The target was the allosteric (dimerisation) domain-containing protein of 2-isopropylmalate synthase LeuA from Mycobacteriaceae.

Target sequence: MDVPLPRGLREEAHAPTFQAFLAQYPPSPGPLQLNRWICVDEGRPATRWGPQARNYQATLAFGDRVSTSSATACGPVAALTEMLYQRGIAVELTAFHQLPAGEHTATFLRGSDGGRSEWGLGLADDPTSSALHAVIACANRLLSS

Starting minibinder sequence (63 residues): MKAYKLDENYYLLLFYDDEPKKYEYMIIEKNGNVLGLKAEDADEDEVVEKAKKYFYEEYIKKQ

Structure prediction before any mutation:
């Protein structure tokens, strides 16, 4: 038996069936792409208590315009949402679920721009990339309404 | 839930619903675009093969 979905996922999606939840993901590309992601100080020794802010850089494409963004945050998701906010794209996370999916990681995340909420789905080999893809997917869906 | 990498830009995400016993799957672009949703009343291996055939046919149609 495959790993079950988190208990609250269907309830958080406000969907009475799994089919209804999946229907929230229409086939529609958005303008955002995450081309490159780097944690600038990832090699720094861990000798301190508690979480530390780290410096991140990303190459983001918005349509045909590509640029580099930077942010300092306590994690990669927070850094990416800050980079998006710097560009006027608000994504406030209201739900976050990561699940093993065979040898991959799936991330289901819900974000809000203050007026609407959308789910974003990300898939990757590692949890960080999976989460970043989910943020981009969520942002694209918020932008497409 | 399982994911299968179809190529560098596409994944198959597979869900199983125990009641009724059937699989649902979606094909997802790396940047979050969902290409399709289908449900299959079959064993996991058979569903995966049907999904790969569906993906291949859609890929051929886009040439």
């Amino acid at each position: 038996m495959d790993v079950p979905l988190p208990r609250g996922l269907r309830e958080e999606a406000h969907a009475p069936t799994f089919q209804a939840f999946l229907a929230q993901y229409p086939p529609s590309p958005g303008p955002l792409q995450l081309n490159r992601w780097i944690c600038v100080d990832e090699g720094r020794p861990a000798t301190r208590w508690g979480p530390q802010a780290r410096n991140y850089q990303a190459t983001l494409a918005f349509g045909d315009r590509v640029s580099t963004s930077s942010a300092t945050a306590c994690g990669p998701v927070a850094a990416l949402t800050e980079m998006l906010y710097q560009r006027g794209i608000a994504v406030e996370l209201t739900a976050f679920h990561q699940l093993p999916a065979g040898e991959h990681t799936a991330t289901f995340l819900r974000g809000s721009d203050g007026g609407r909420s959308e789910w974003g789905l990300g898939l990757a080999d590692d949890p960080t990339s999976s989460a970043l893809h989910a943020v981009i997917a969520c942002a694209n869906r918020l932008l497409s309404s | 839930m399982k994911a299968y990498k179809l190529d560098e830009n596409y994944y198959l995400l597979l869900f199983y619903d125990d009641e009724p016993k059937k699989y649902e799957y979606m094909i997802i672009e790396k940047n979050g675009n969902v290409l399709g949703l289908k449900a299959e009343d079959a064993d996991e291996d058979e569903v995966v093969e049907k999904a790969k055939k569906y993906f291949y046919e859609e890929y051929i149609k886009k040439q």

All structures and changes in binding came from computational predictions of each variant's interface, not from measurements.

The first mutant carried K30S, in a binder loop. The starting design could not be placed reliably on the target, so K30 had no assignable partners. Predicted binding was reduced. The mutant also lacked a defined binding mode, leaving no structural explanation, and the starting design remained the parent, the best design so far.

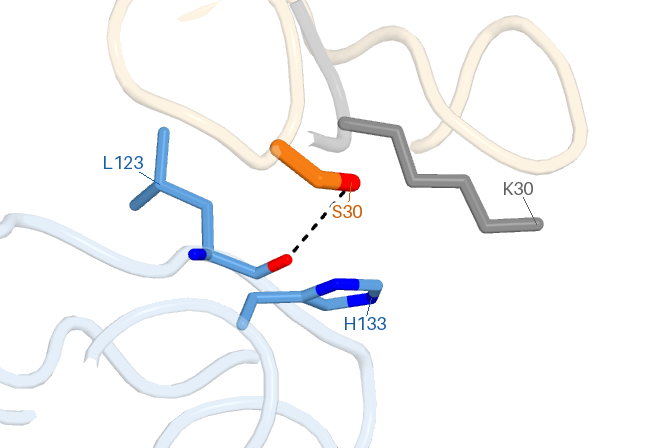
Binder substitution K30S with target L123 and H133, showing the old side chain in gray, the new one in orange and target residues in blue. These views use one predicted model apiece and draw its polar contacts as dashes; a bond that most other predictions lack is treated as absent in the text.

K5F/Y11V/V34S altered the binder's first strand, second strand and a loop, respectively, again at positions without known contacts. The combination was expected to hurt. No dependable complex emerged, and the effects of the three substitutions could not be separated.

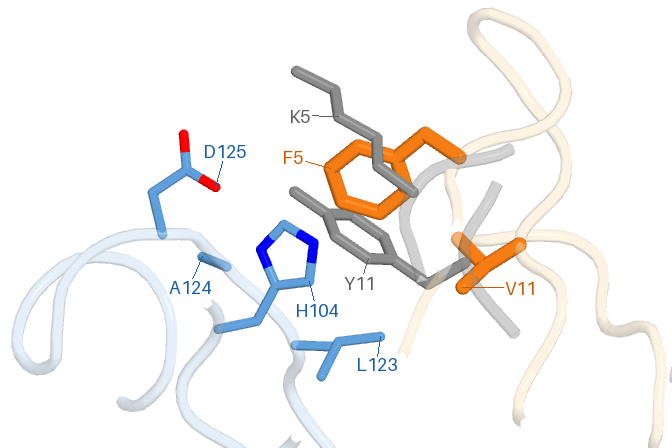
Binder substitutions K5F and Y11V with target H104, L123, A124 and D125.

A3G/Y11D/L13A changed three residues in the binder's first two strands, whose partners were likewise undefined. Predicted affinity was lower, and the binder's placement remained uncertain. Removing nonpolar bulk and putting glycine and aspartate into strands may have weakened its sheet.

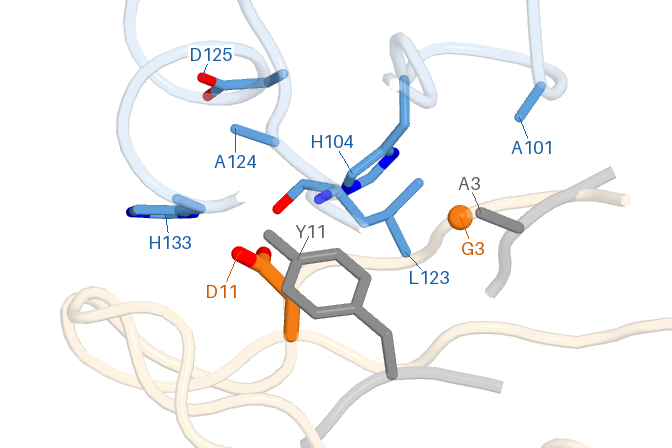
Binder substitutions A3G and Y11D with target A101, H104, L123, A124, D125 and H133.

M26V replaced a methionine in the binder's third strand that had no established contacts. Predicted binding was improved, and this mutant became the parent. The binder now adopted a well-defined position, with its V26 against F18 and L22 of a target helix. Valine is short, β-branched and favorable in strands, so it probably offered this hydrophobic patch a firmer surface than the flexible methionine did.

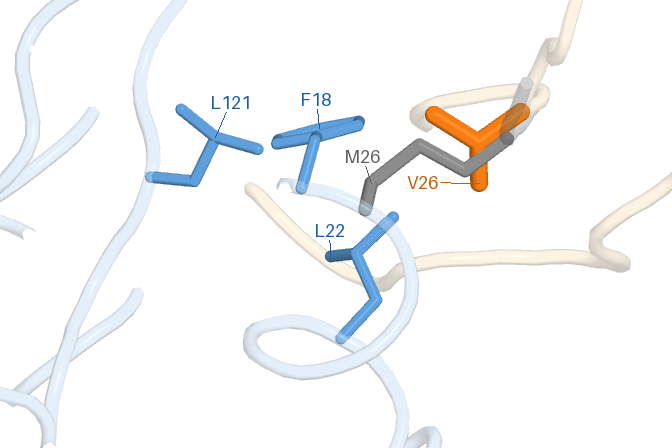
Binder substitution M26V with target F18, L22 and L121.

N31S shortened a binder loop residue that lightly brushed target G30, L32, I136, A137 and N140. The mutant was predicted to bind more weakly. It no longer had a reliable position on the target, a loss that the faint contacts of the asparagine did not readily explain.

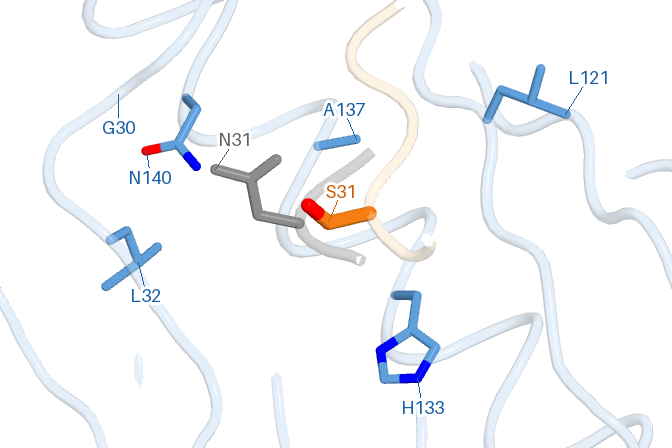
Binder substitution N31S with target G30, L32, L121, H133, A137 and N140.

D17V removed a charge from the binder's second strand, where the aspartate had no persistent target partner. The substitution was predicted to be harmful. The complex became too uncertain to assign contacts to the valine, and the cause was unclear.

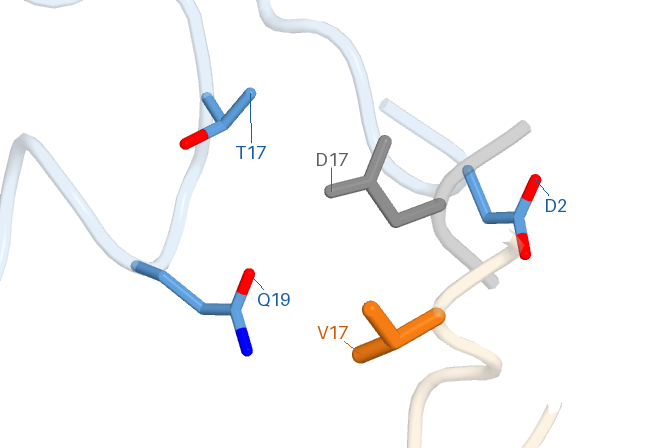
Binder substitution D17V with target D2, T17 and Q19.

D18E/P20K/I28M changed two binder loop residues without stable target contacts, together with third-strand I28, which rested on target L121 and L123. Predicted binding was reduced, and the defined binding mode was lost. Only the isoleucine had been a steady part of the interface, but the result could not be assigned to any one substitution.

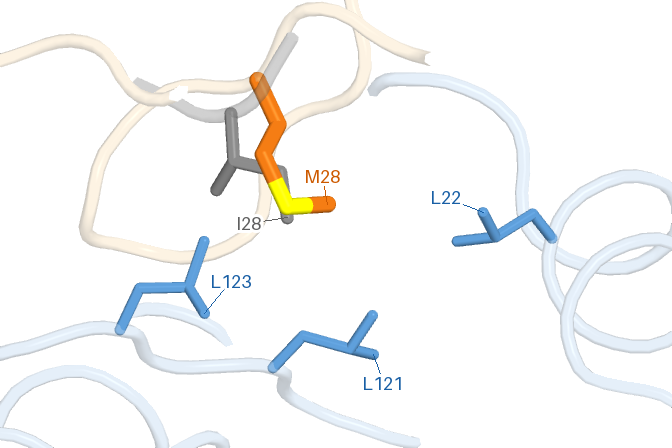
Binder substitution I28M with target L22, L121 and L123.

D17V/N31S/V34P combined two earlier substitutions with a proline in a binder loop. In the parent, V34 lay against target L22, N31 grazed the area around target I136, and D17 had no regular partner. Predicted affinity was higher, and all three substitutions were carried forward. Binder V17 now met target Q19, against which binder E24 no longer packed. Binder S31 settled against target I136, and binder P34 lay on target Y25, P26 and P27. Proline pairs well with aromatic rings and other prolines, and it may also have fixed the loop in a suitable shape. Because D17V and N31S had each been unfavorable alone, their effects seemed to depend on context, although V34P was not tested separately.

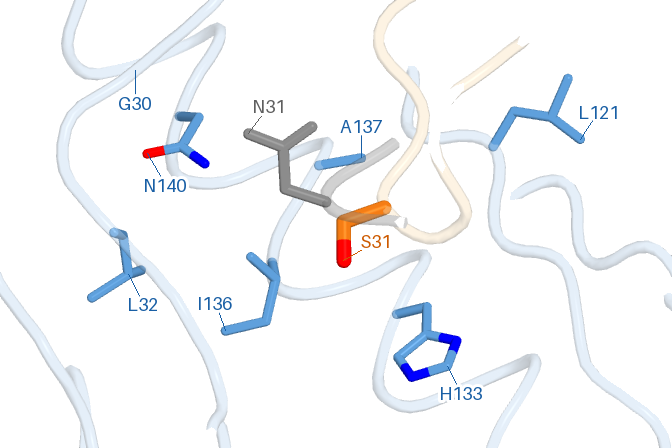
Binder substitution N31S with target G30, L32, L121, H133, I136, A137 and N140.

M1F/Y11E/G32S involved three separate parts of the interface. Binder M1 contacted target F18 and F108, and second-strand Y11 contacted target H104 and L123. The backbone of binder loop residue G32 was hydrogen-bonded to target Y25 and to the backbone of target L121. Predicted binding was sharply reduced, and no credible complex remained. Crowding at the binder's N terminus, a charge beside target L123 or a side chain at the closely apposed glycine could each have contributed.

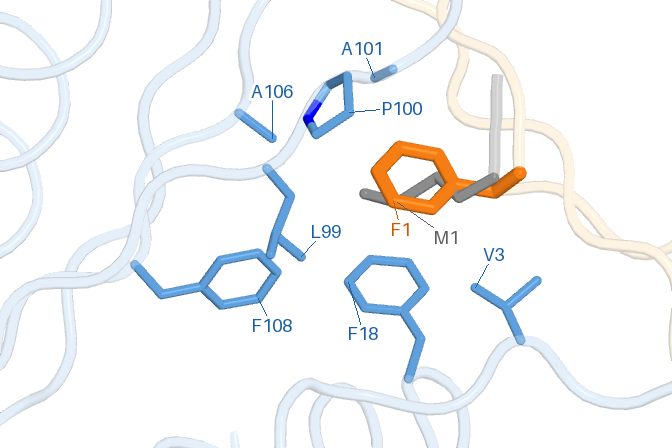
Binder substitution M1F, superposed on the parent's pose, with target V3, F18, L99, P100, A101, A106 and F108.

E24K/K30L reversed a charge in the binder's third strand and removed one from the following loop. Binder E24 only skimmed target Q19, whereas binder K30 lay against target H133 and formed a main-chain hydrogen bond with target L123. The pair was expected to hurt considerably. The mutant could not be positioned with confidence. Leucine can make the same backbone bond, so a poorer side-chain fit against target H133 or the charge reversal seemed a likelier cause.

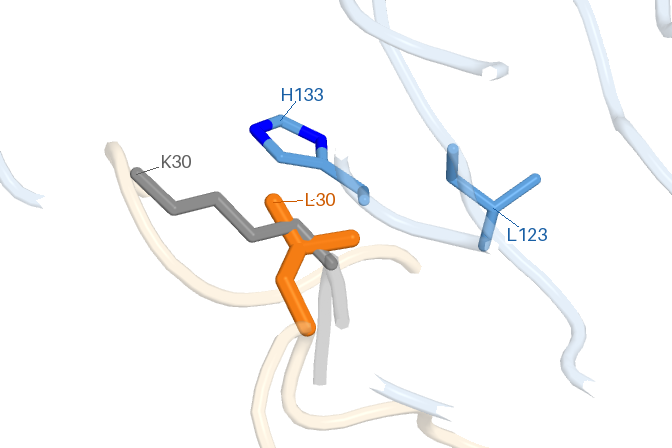
Binder substitution K30L, superposed on the parent's pose, with target L123 and H133.

I28M was then made alone, at the third-strand position that contacted target L121 in this parent. Predicted affinity was much lower, and the binding mode became undefined. Losing a β-branched residue may have loosened the strand in this particular background, but the contacts gave no direct explanation.

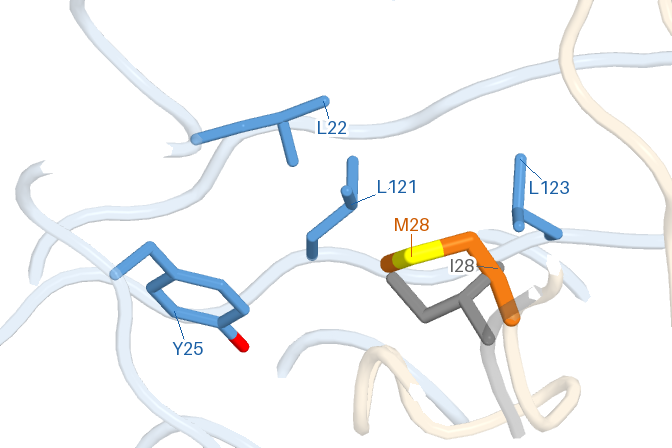
Binder substitution I28M with target L22, Y25, L121 and L123.

I28M/D43P paired the same replacement of the isoleucine on target L121 with a change at binder D43, a loop residue lacking any lasting target contact. This mutant was predicted to bind more tightly and became the parent. Binder M28 reached both L121 and L123 on the target strand, as suits a long, flexible hydrophobic side chain, while binder P43 stayed out of the interface. Comparison with I28M alone showed that D43P made the difference when methionine was present. The proline may have acted indirectly by restricting the binder's conformation, since its contacts did not account for the reversal.

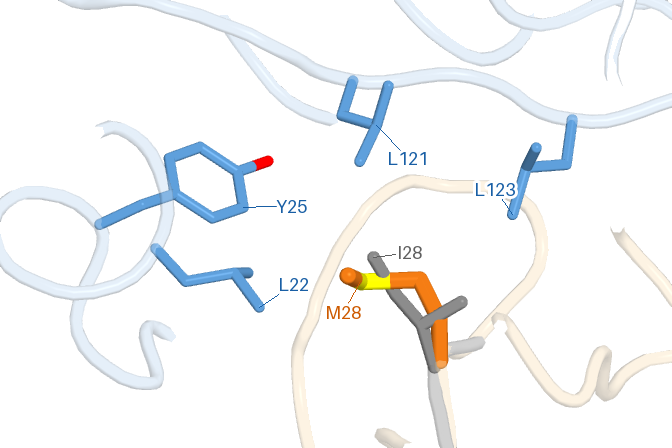
Binder substitution I28M, from I28M/D43P, with target L22, Y25, L121 and L123.

D18E/G36A/L37Y altered a binder loop and the fourth strand. Binder D18 touched target M1 and hydrogen-bonded to its backbone, binder G36 had no consistent partner, and binder L37 made marginal contact with target L22. The set was predicted to be helpful and was retained. Binder E18 stayed against target M1 without the hydrogen bond, A36 remained outside the interface, and Y37 grazed target Q19. Elsewhere, the backbone of binder G32 gained a hydrogen bond to target R141. With so little gained at the substituted sites, a small shift in how the binder sat was a plausible reason, and no single substitution could be credited.

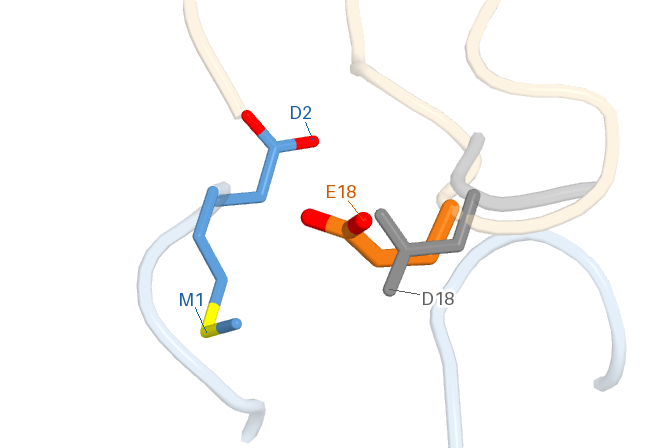
Binder substitution D18E with target M1 and D2.

G32L replaced the binder loop glycine whose backbone now bonded to target Y25, R141 and the main chain of L121. Predicted binding was greatly reduced. No trustworthy complex was obtained. Glycine permits close approach and backbone angles that other residues adopt poorly, so leucine probably crowded the site or distorted the loop that made these bonds.

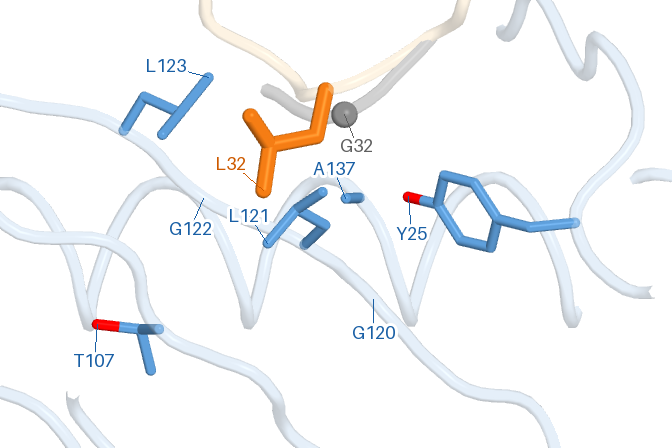
Binder substitution G32L, superposed on the parent's pose, with target Y25, T107, G120, L121, G122, L123 and A137.

In F15W/M28D/N33I, the binder's second-strand F15 had contacted target F18, Q19 and L22, and its M28 had contacted target Y25, L121 and L123. Its loop residue N33 had lain along target S28 and P29, hydrogen-bonding to the S28 backbone. The mutant was predicted to bind far more weakly, and its position on the target was unresolved. Aspartate would be costly to bury among leucines, isoleucine cannot form a side-chain hydrogen bond, and tryptophan may have been too large, but their individual shares were unknown.

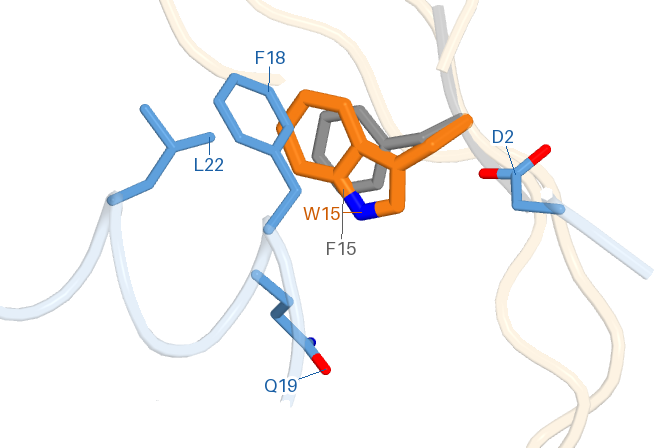
Binder substitution F15W, superposed on the parent's pose, with target D2, F18, Q19 and L22.

M1V/Y16E/N33D changed binder M1, which rested on target F18, second-strand Y16, which just reached target D2, and N33, the partner of target S28 and P29. Predicted affinity was markedly lower. New contacts could not be assigned. Aspartate lacks the amide with which asparagine can donate a hydrogen bond to a backbone carbonyl. Repulsion between the new glutamate and target D2, or the shorter reach of valine, may also have mattered.

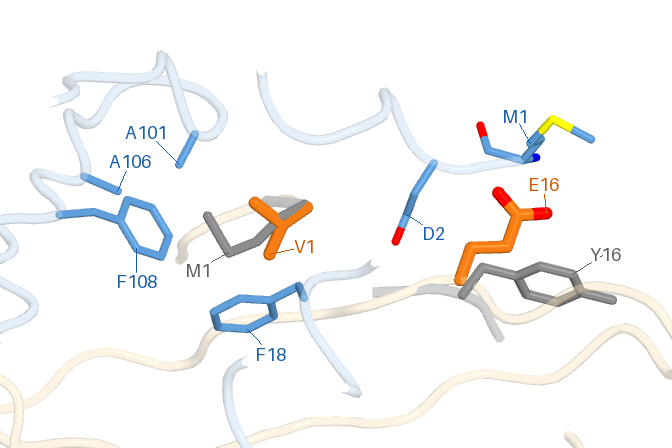
Binder substitutions M1V and Y16E, superposed on the parent's pose, with target M1, D2, F18, A101, A106 and F108.

K2V/K30S/G32S altered the binder's first strand, where K2 brushed target A101 and G102, and two loop residues. Of these, K30 engaged target L123 and H133, and G32 bonded to target Y25, L121 and R141. The combination was predicted to be very harmful, and the parent was kept. The mutant had no settled binding mode. Although the substitutions were not separated here, every mutant that replaced binder K30 or G32 had fared worse than its parent, suggesting that this loop depended on the long lysine side chain and the compact glycine.

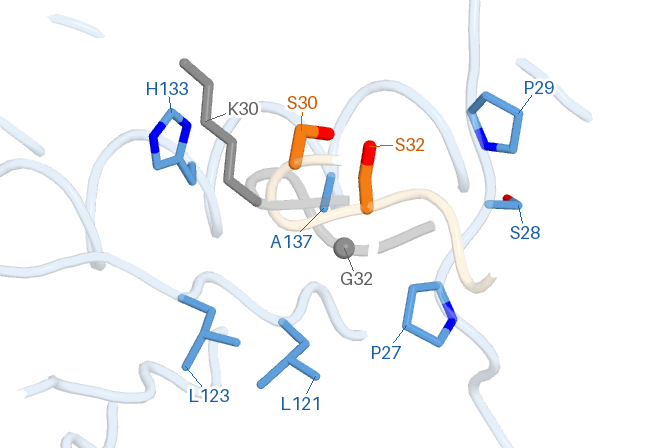
Binder substitutions K30S and G32S with target P27, S28, P29, L121, L123, H133 and A137.

The best design overall carried D17V/D18E/M26V/I28M/N31S/V34P/G36A/L37Y/D43P. Its predicted binding was greatly improved over the starting design, and its interface was modelled with confidence.

Final sequence: MKAYKLDENYYLLLFYVEEPKKYEYVIMEKSGNPLAYKAEDAPEDEVVEKAKKYFYEEYIKKQ

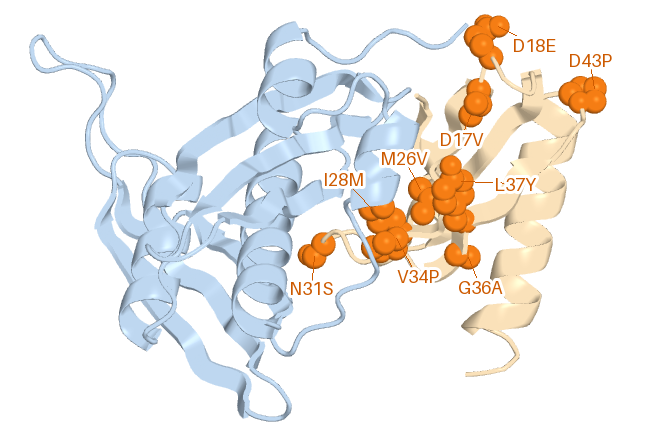
The whole final complex, with the target in pale blue, the binder in pale orange and side chains that differ from the start as orange spheres.

Overall, the predictions favored a binder sheet that presented hydrophobic side chains to target F18 and L22 on the helix and to target L121 and L123 on the strand. Binder L13, F15, V26 and M28 filled this role, with M1 also reaching target F18. Compact valine was preferred to methionine at binder position 26, whereas methionine at position 28 was favored only alongside P43. Around this core, binder A3 formed a backbone hydrogen bond with target A101, the aromatic binder Y11 covered target H104, L123 and A124, and binder K5 formed a salt bridge with target D125. Binder V17 and E24 met target Q19, the latter through a hydrogen bond.

The predictions also favored a closely fitted loop at binder positions 30 to 34. Its K30 and G32 bonded to the backbone of target L123 and L121, respectively, and its small S31 sat against target H133 and I136. Its N33 bonded to the backbone of target S28, and its P34 lay on target Y25, P26 and P27. The clearest change to avoid was a bulky side chain in place of binder G32. Replacing binder K30, or placing acidic residues at binder positions 11, 28 or 33, was also associated with weaker predicted binding, although mostly in mutants with several substitutions.